# Reshaping a nanobody against ClpS

A tryptophan on a helix of the bacterial Clp protease adaptor ClpS marked the site, and the starting nanobody gathered several side chains around its ring.

The target: MAAPEELHHMKMPTRLGGPVETPDVQDLESTDIAVAPPWMTILHNCDCHTFEEVVKQLMKAIGCSEERGWELAWQVHNTGKAVVKVAPEAECVRVGNILAAIGLIVTVTQS

The starting nanobody: QWQLVESGGGLVQAGGSLRLSCTASGFTFSELIFGWYRQTAGNEREWVALINTRGLALYADSVKGRFTISRDNAKNTVYLQMNSLKPEDTAVYYCTAPPGDRFSRRSAYWGQGTPVTVSS

In silico complex, binder last:
């Protein structure tokens, strides 16, 4: 959903010059919420795929480069698991579902 | 019947270079991913480098910029060029390949290892 945040809310905001110091409005909810730890999608090793299949699915799930996909896949092979996404819960679940769609073994957990 | 044979290890002074070779037989070499691992006494094997079927190379942080992995499919050989060697690079170096390019928890094929000693 690539909608709204953009257009007409919050703003206020177009203060030039000092805005890094402005302040107040930004303070409200965001500071209180920033304490919660993010979620993680963890990819585990399996015997069911080639490296190329895993790398392609990682690129699809997290939008990474081919090189990054290989780094992650090799880490999983080498150590048994790798964190492939750190994000709010809904995003980690979305990533996990894409990986699981071809039978990869994933867990989603809060860090 | 498959075989991975490492060579090129030896004694070298810190700051020096060595090139390790891993010759593979009994495989369809171009279809395999290869890695180098190393092991010091009393420790688990540590991953060093990977090269995939298309020549993309990855390295452990401890060796980036000093080691280069490459492959020559015509000679069925994987190389590890080790430059700017440090005493902490002292280990037995092993060549390995996962079975059939499989993303697997099982052990890959392993060579017997070639020892490298870097003196200070």
């Amino acid at each position: 959903m690539a909608a709204p945040e953009e257009l007409h809310h919050m703003k206020m905001p177009t203060r030039l010059g000092g805005p890094v110091e402005t302040p107040d409005v930004q303070d409200l909810e965001s500071t209180d919420i920033a304490v919660a730890p993010p979620w993680m999608t963890i990819l585990h090793n399996c015997d069911c795929h080639t490296f190329e299949e895993v790398v392609k699915q990682l690129m699809k799930a997290i939008g990474c480069s081919e090189e990054r996909g290989w780094e992650l896949a090799w880490q999983v092979h080498n150590t048994g698991k790798a964190v492939v996404k750190v994000a709010p819960e809904a995003e980690c679940v979305r990533v996990g579902n894409i990986l699981a769609a071809i039978g990869l073994i994933v867990t989603v957990t809060q860090s | 019947q498959w075989q991975l044979v490492e060579s090129g290890g030896g004694l070298v002074q810190a700051g020096g270079s060595l090139r390790l070779s891993c010759t593979a037989s009994g495989f369809t070499f171009s279809e395999l991913i290869f890695g180098w691992y190393r092991q010091t006494a009393g420790n688990e094997r540590e991953w060093v480098a990977l090269i995939n079927t298309r020549g993309l190379a990855l390295y452990a942080d401890s060796v980036k910029g000093r080691f280069t992995i490459s492959r020559d499919n015509a000679k069925n050989t994987v190389y590890l060029q080790m430059n700017s060697l440090k005493p902490e690079d002292t280990a037995v170096y092993y060549c390995t390949a996962p079975p059939g390019d499989r993303f697997s928890r099982r052990s890959a094929y392993w060579g017997q290892g070639t020892p490298v000693t870097v003196s200070s």

All structures and binding effects here were computed rather than measured, and they may be mistaken. Numbering runs sequentially along each chain, not by an antibody scheme.

That tryptophan, the target's Trp74, met the binder's Tyr37, Trp47 and Leu50. The binder's CDR2 loop covered the target's Trp70, while Phe103 in CDR3 reached into a pocket lined by the target's Phe51, Val54 and Val76. Each mutant was compared with the best design so far, called the parent sequence.

## G100E and A108S

The first mutant combined G100E and A108S in CDR3, and predicted affinity rose. Neither original residue had held a steady contact. The new Ser108 hydrogen-bonded to the target's His77, while Glu100 only grazed the target's Phe51. The added hydroxyl offered a plausible explanation, although the mutations were not tested separately. Both entered the parent sequence.

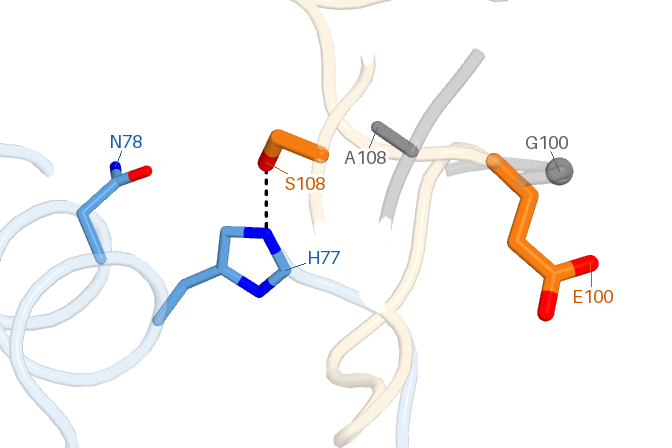
G100E and A108S with the target's His77 and Asn78, showing old side chains in gray, new ones in orange and target residues in blue. In every panel, a dashed line is a polar contact in that particular model; the text follows the consensus of the predictions, so the two can differ.

## L56N and D101N

With L56N and D101N, the design ranked far lower. In the parent sequence, Leu56 of CDR2 lay against the target's Glu66, Glu67 and Trp70, whereas Asp101 of CDR3 hardly reached the target. The mutant could not be placed reliably, leaving its contacts unknown. Putting a polar amide where leucine had covered an aromatic ring seemed the likelier cause.

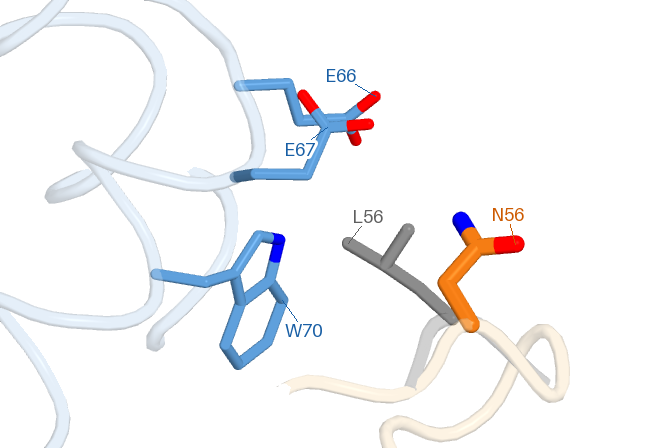
L56N, with the mutant laid onto the earlier pose, beside the target's Glu66, Glu67 and Trp70.

## S104Y

On its own, S104Y was expected to hurt. This CDR3 serine had hydrogen-bonded to the target's Asp47 and made backbone bonds with its Asn45 and Cys46. Tyrosine exchanged these for packing against Asp47 and a backbone bond to the target's His77. The large ring probably fitted this polar target loop less neatly than serine did.

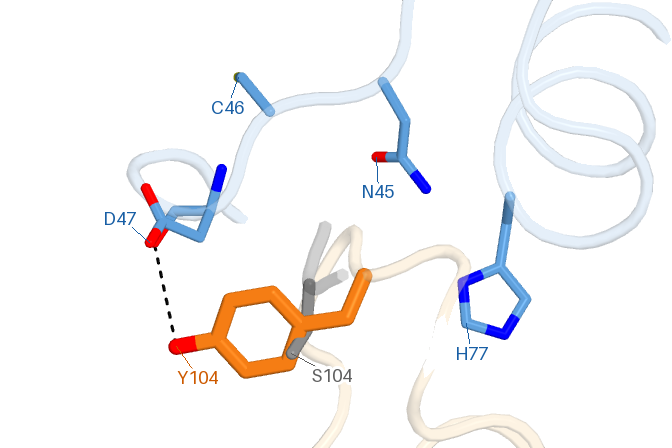
S104Y among the target's Asn45, Cys46, Asp47 and His77.

## L50Q and R102T

Predicted affinity fell sharply with L50Q and R102T. The binder's Leu50, in CDR2, had touched both Trp70 and Trp74 of the target, and Arg102 in CDR3 had rested on the target's Thr50. No trustworthy pose emerged for the mutant. Glutamine might have been too polar for a place beside two tryptophans, but the loss of arginine could also have contributed.

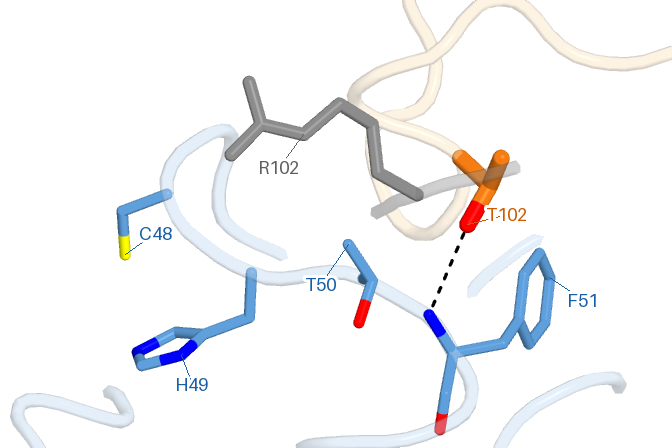
R102T near the target's Cys48, His49, Thr50 and Phe51.

## P98A and F103W

The CDR3 mutations P98A and F103W made the modelled interaction much stronger. Ala98 kept proline's partners, the target's Phe51, Trp74 and His77. Trp103 occupied phenylalanine's pocket and preserved its backbone bond with the target's His49, but also reached the target's Leu43 and Leu104 and hydrogen-bonded to the backbone of its Ala73.

An indole offers more hydrophobic surface than a phenyl ring, plus an NH donor, and this pocket appeared to use both. Nearby, the binder's Glu100 gained hydrogen bonds to the target backbone at Phe51 and Glu52. The contacts pointed toward tryptophan, yet removing proline might have helped the loop settle, so the credit belonged to the pair. Both were carried forward.

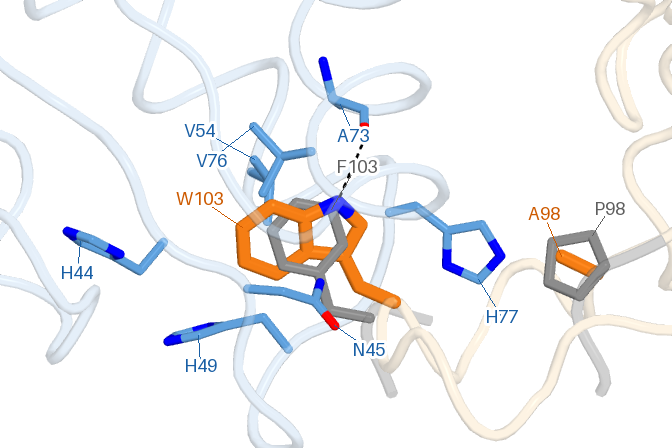
P98A and F103W with the target's His44, Asn45, His49, Val54, Ala73, Val76 and His77.

## E100R and S108M

For E100R with S108M, the predicted effect was negative. The binder's Glu100 had sat near a like charge, the target's Glu52, and arginine turned that encounter into a salt bridge. However, the hydrogen bond to Glu52's backbone disappeared, as did the bridge to it from the binder's Arg54. Met108 traded serine's hydrogen bond for packing on the target's Trp74, His77 and Asn78. The new contacts apparently did not repay the losses.

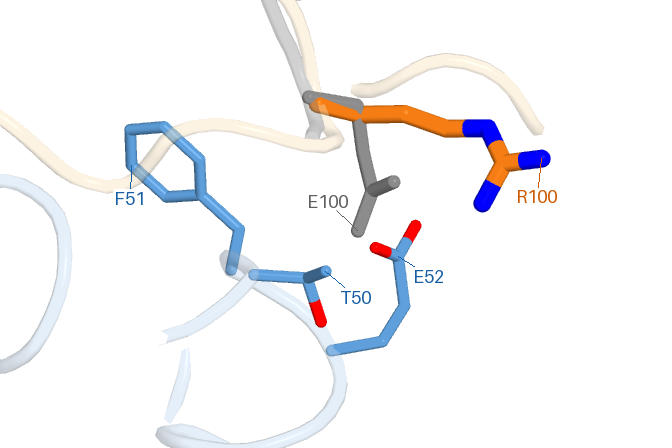
E100R beside the target's Thr50, Phe51 and Glu52.

## E100P and D101R

The mutant carrying E100P and D101R ranked lower. Pro100 retained the backbone bond with the target's Phe51 but lost glutamate's packing and hydrogen bond at the target's Glu52. Arg101, like aspartate, only skimmed the target's His49 and Thr50. Glutamate's contacts may therefore have been worth more than its charge repulsion cost.

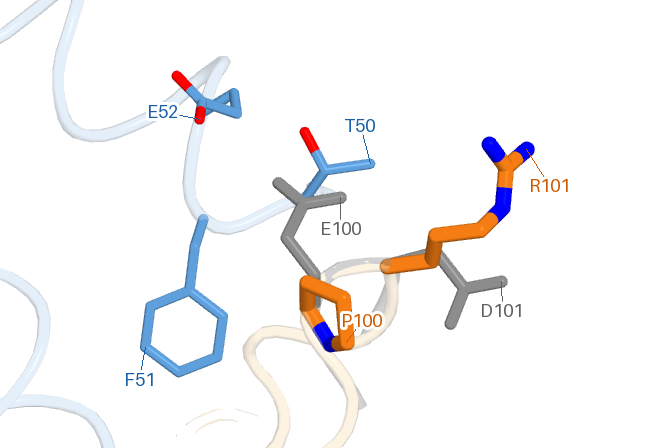
E100P and D101R with the target's Thr50, Phe51 and Glu52.

## I33V and R102Y

Together, I33V and R102Y left predicted affinity about level. In CDR1, the shorter Val33 stayed on the target's Trp70 and Trp74 but no longer reached its Phe51. Tyr102 leaned on the target's Asp47, where arginine had made only glancing contact. Either both mutations mattered little or they offset each other, and neither was kept.

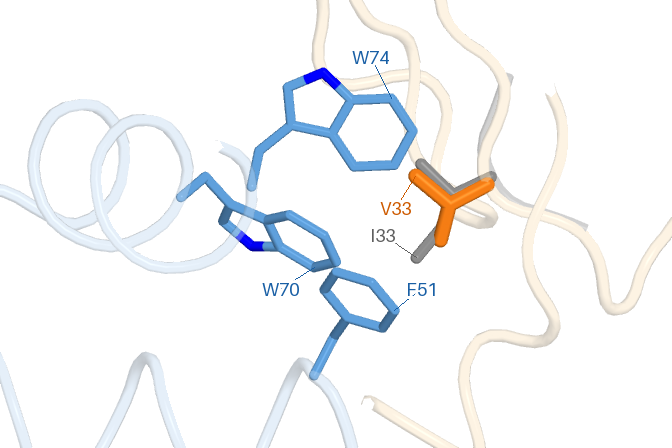
I33V beside the target's Phe51, Trp70 and Trp74.

## N52T and D101R

The predicted effect of N52T with D101R was roughly neutral. Threonine in CDR2 lay against the target's Trp70 just as asparagine had, and Arg101 remained at the fringe of the interface. That a charge reversal was tolerated here suggested that proline had been the liability in the earlier D101R mutant. The parent sequence stayed unchanged.

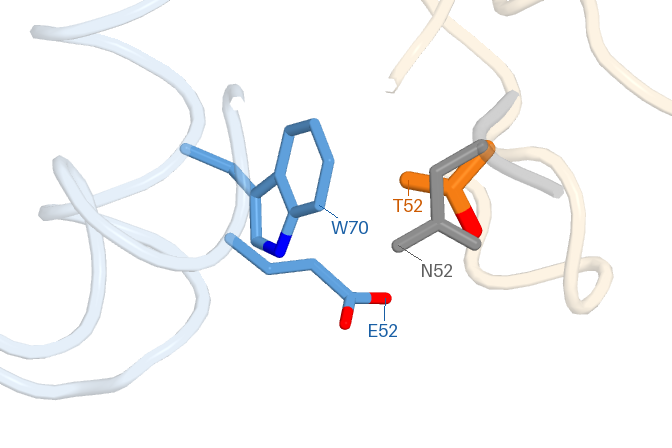
N52T with the target's Glu52 and Trp70.

## N52D and R54T

The modelled interaction weakened under N52D and R54T, both in CDR2. The binder's Asp52 still touched the target's Trp70, but Thr54 found no steady partner, whereas arginine had formed salt bridges with the target's Glu52 and Glu66. Removing a positive charge while adding a negative one probably suited this acidic patch poorly.

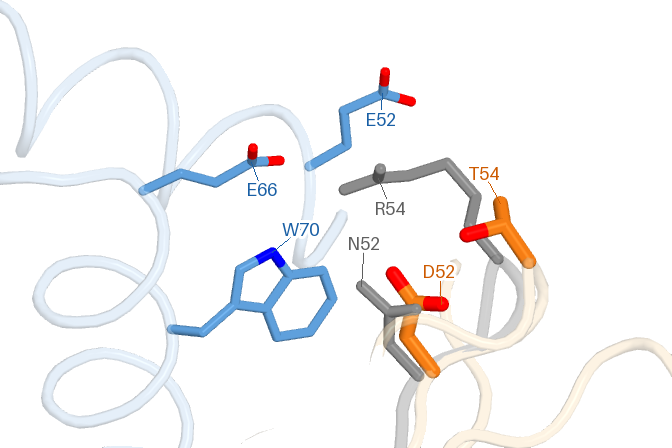
N52D and R54T near the target's Glu52, Glu66 and Trp70.

## D101Q and S104N

A mutant with D101Q and S104N ranked alongside the parent sequence and was not adopted. Gln101 remained peripheral. Asn104 reproduced serine's current contacts, packing against the target's Asp47 and making a backbone bond to its His77. A compact polar residue seemed acceptable where tyrosine had been costly.

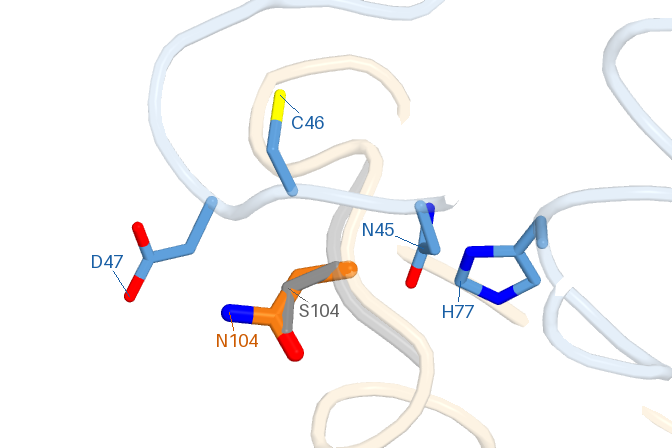
S104N among the target's Asn45, Cys46, Asp47 and His77.

## I33L and R105K

Next came I33L and R105K, and predicted affinity fell. Leu33 kept all of isoleucine's aromatic partners. In CDR3, Arg105 had stretched across the target's Asn45, His77, Thr79 and Gly80 and hydrogen-bonded to the backbone of its Asn78. Lysine retained only a backbone bond to Asn45. This suggested that arginine's broad guanidinium group supplied more than charge, although a cost from leucine's different branching could not be excluded.

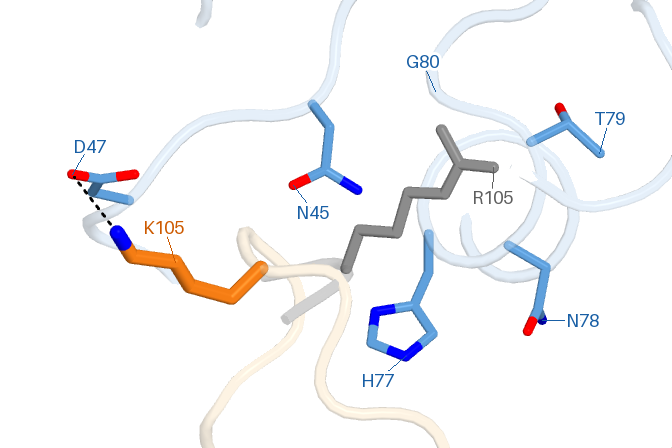
R105K with the target's Asn45, Asp47, His77, Asn78, Thr79 and Gly80.

## I33V and G35W

The CDR1 pair I33V and G35W was expected to hurt. Gly35 had scarcely met the target's Trp74, and tryptophan now pressed on both that ring and the target's His77. Meanwhile, Val33 kept only the target's Trp70, and the binder's Tyr37, Thr96 and Ala98 each lost packing. Since I33V had appeared in a neutral mutant, crowding by the new ring was the more plausible cause.

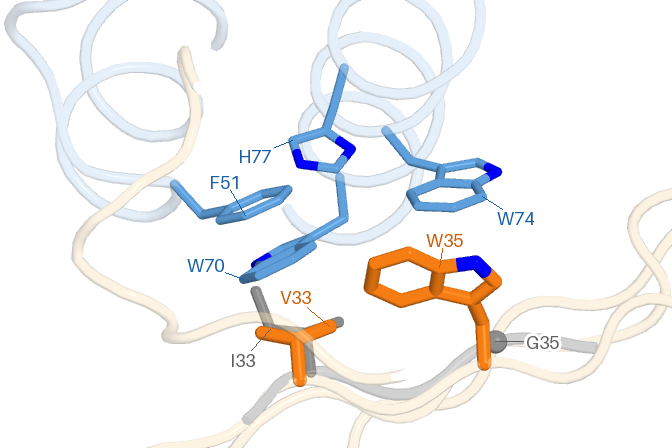
I33V and G35W beside the target's Phe51, Trp70, Trp74 and His77.

## R102K and R106K

The modelled interaction held steady with R102K and R106K in CDR3. Lys102 stayed marginal, like the arginine before it. Lys106 formed a salt bridge with the target's Asp47, which Arg106 had only brushed in the parent sequence. Competition from water often makes surface salt bridges worth little, and perhaps did so here. Neither mutation was retained.

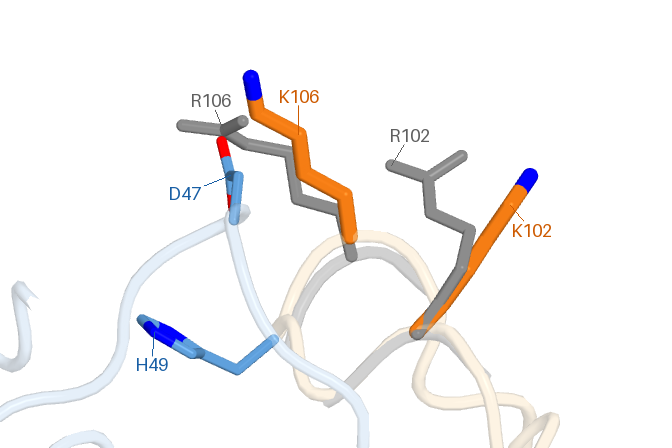
R102K and R106K near the target's Asp47 and His49.

## L58V

The single mutation L58V was expected to help. Leucine in CDR2 had contacted the target's Glu67, Trp70 and Glu71, while valine touched only Glu67. The contacts did not explain the gain, but with no accompanying mutation it could be assigned to Val58, which joined the parent sequence.

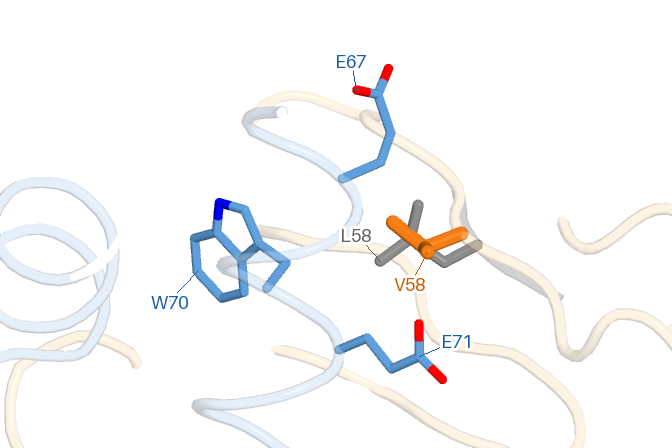
L58V beside the target's Glu67, Trp70 and Glu71.

## F34I

With F34I, predicted affinity was essentially unchanged. This CDR1 phenylalanine had only grazed the target's Trp74, and isoleucine made no lasting contact. The position seemed to contribute little directly, and phenylalanine stayed.

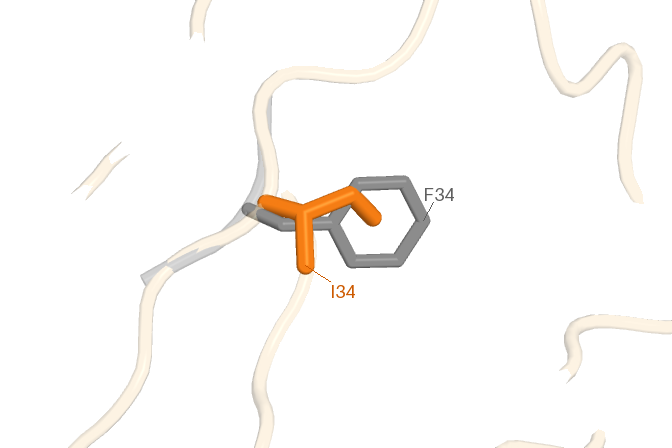
F34I, with no target residue close enough to be drawn.

## G35Y and R106K

Combining G35Y with R106K had a strongly negative predicted effect. Tyr35 settled on the target's Trp74, while the binder's Ile33 lost that ring, its Tyr37 lost packing on the target's Asn78, and its Trp47 left the target's Glu71. Lys106, replacing an arginine by then without steady contacts, bonded to the target backbone at His77 and Asn78. Because R106K had been tolerated earlier, bulk at binder position 35 was again the main suspect.

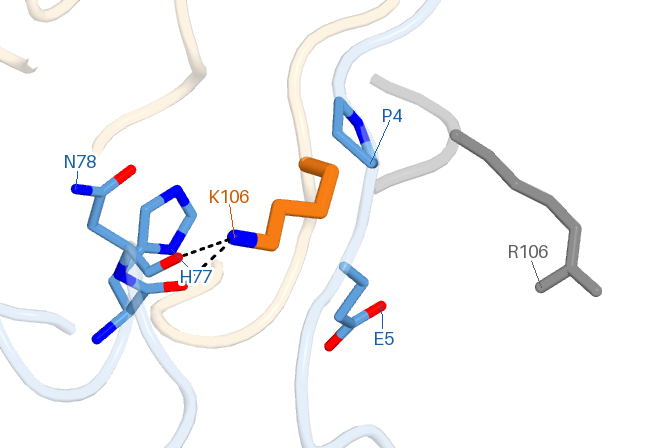
R106K, with the old binder laid onto the new pose, near the target's Pro4, Glu5, His77 and Asn78.

## The final design and what ClpS asked of it

The best design carried L58V, P98A, G100E, F103W and A108S. It ranked far higher than the starting nanobody, and its interface was predicted with confidence.

Its sequence: QWQLVESGGGLVQAGGSLRLSCTASGFTFSELIFGWYRQTAGNEREWVALINTRGLAVYADSVKGRFTISRDNAKNTVYLQMNSLKPEDTAVYYCTAAPEDRWSRRSSYWGQGTPVTVSS

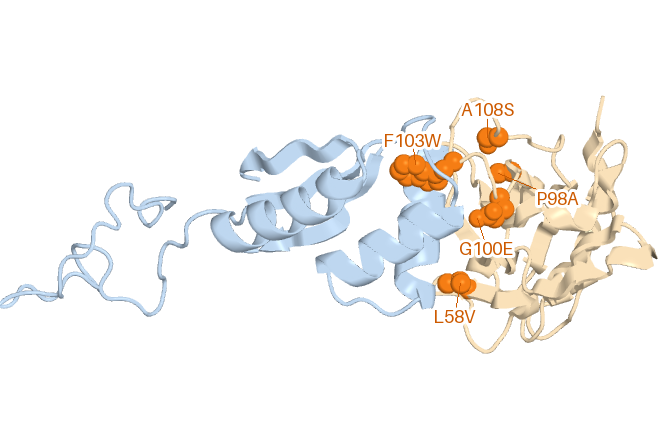
The final complex, with the target in pale blue, the binder in pale orange and side chains that differ from the start as orange spheres.

The predictions favored tryptophan at binder position 103, introduced together with Ala98, to fill the hydrophobic pocket and donate a hydrogen bond within it. Over the target's Trp70 and Trp74, they favored a largely hydrophobic cover from the binder's Ile33, Tyr37, Trp47, Leu50 and Leu56, with the smaller valine at neighboring position 58.

Around that core, the preferred binder residues were polar: Arg54 facing the acidic patch, Glu100 bonding to the target backbone, a compact serine or asparagine at 104, arginine at 105 and serine at 108. Much of this rested on paired mutations, so individual roles remained inferences. Binder positions 34, 101 and 102 appeared more permissive.

The predictions argued against large rings at binder positions 35 and 104, polar replacements for the leucines covering the tryptophans, and a more negative CDR2. Added contacts were no guarantee of higher predicted affinity, particularly when neighboring residues lost theirs in the exchange.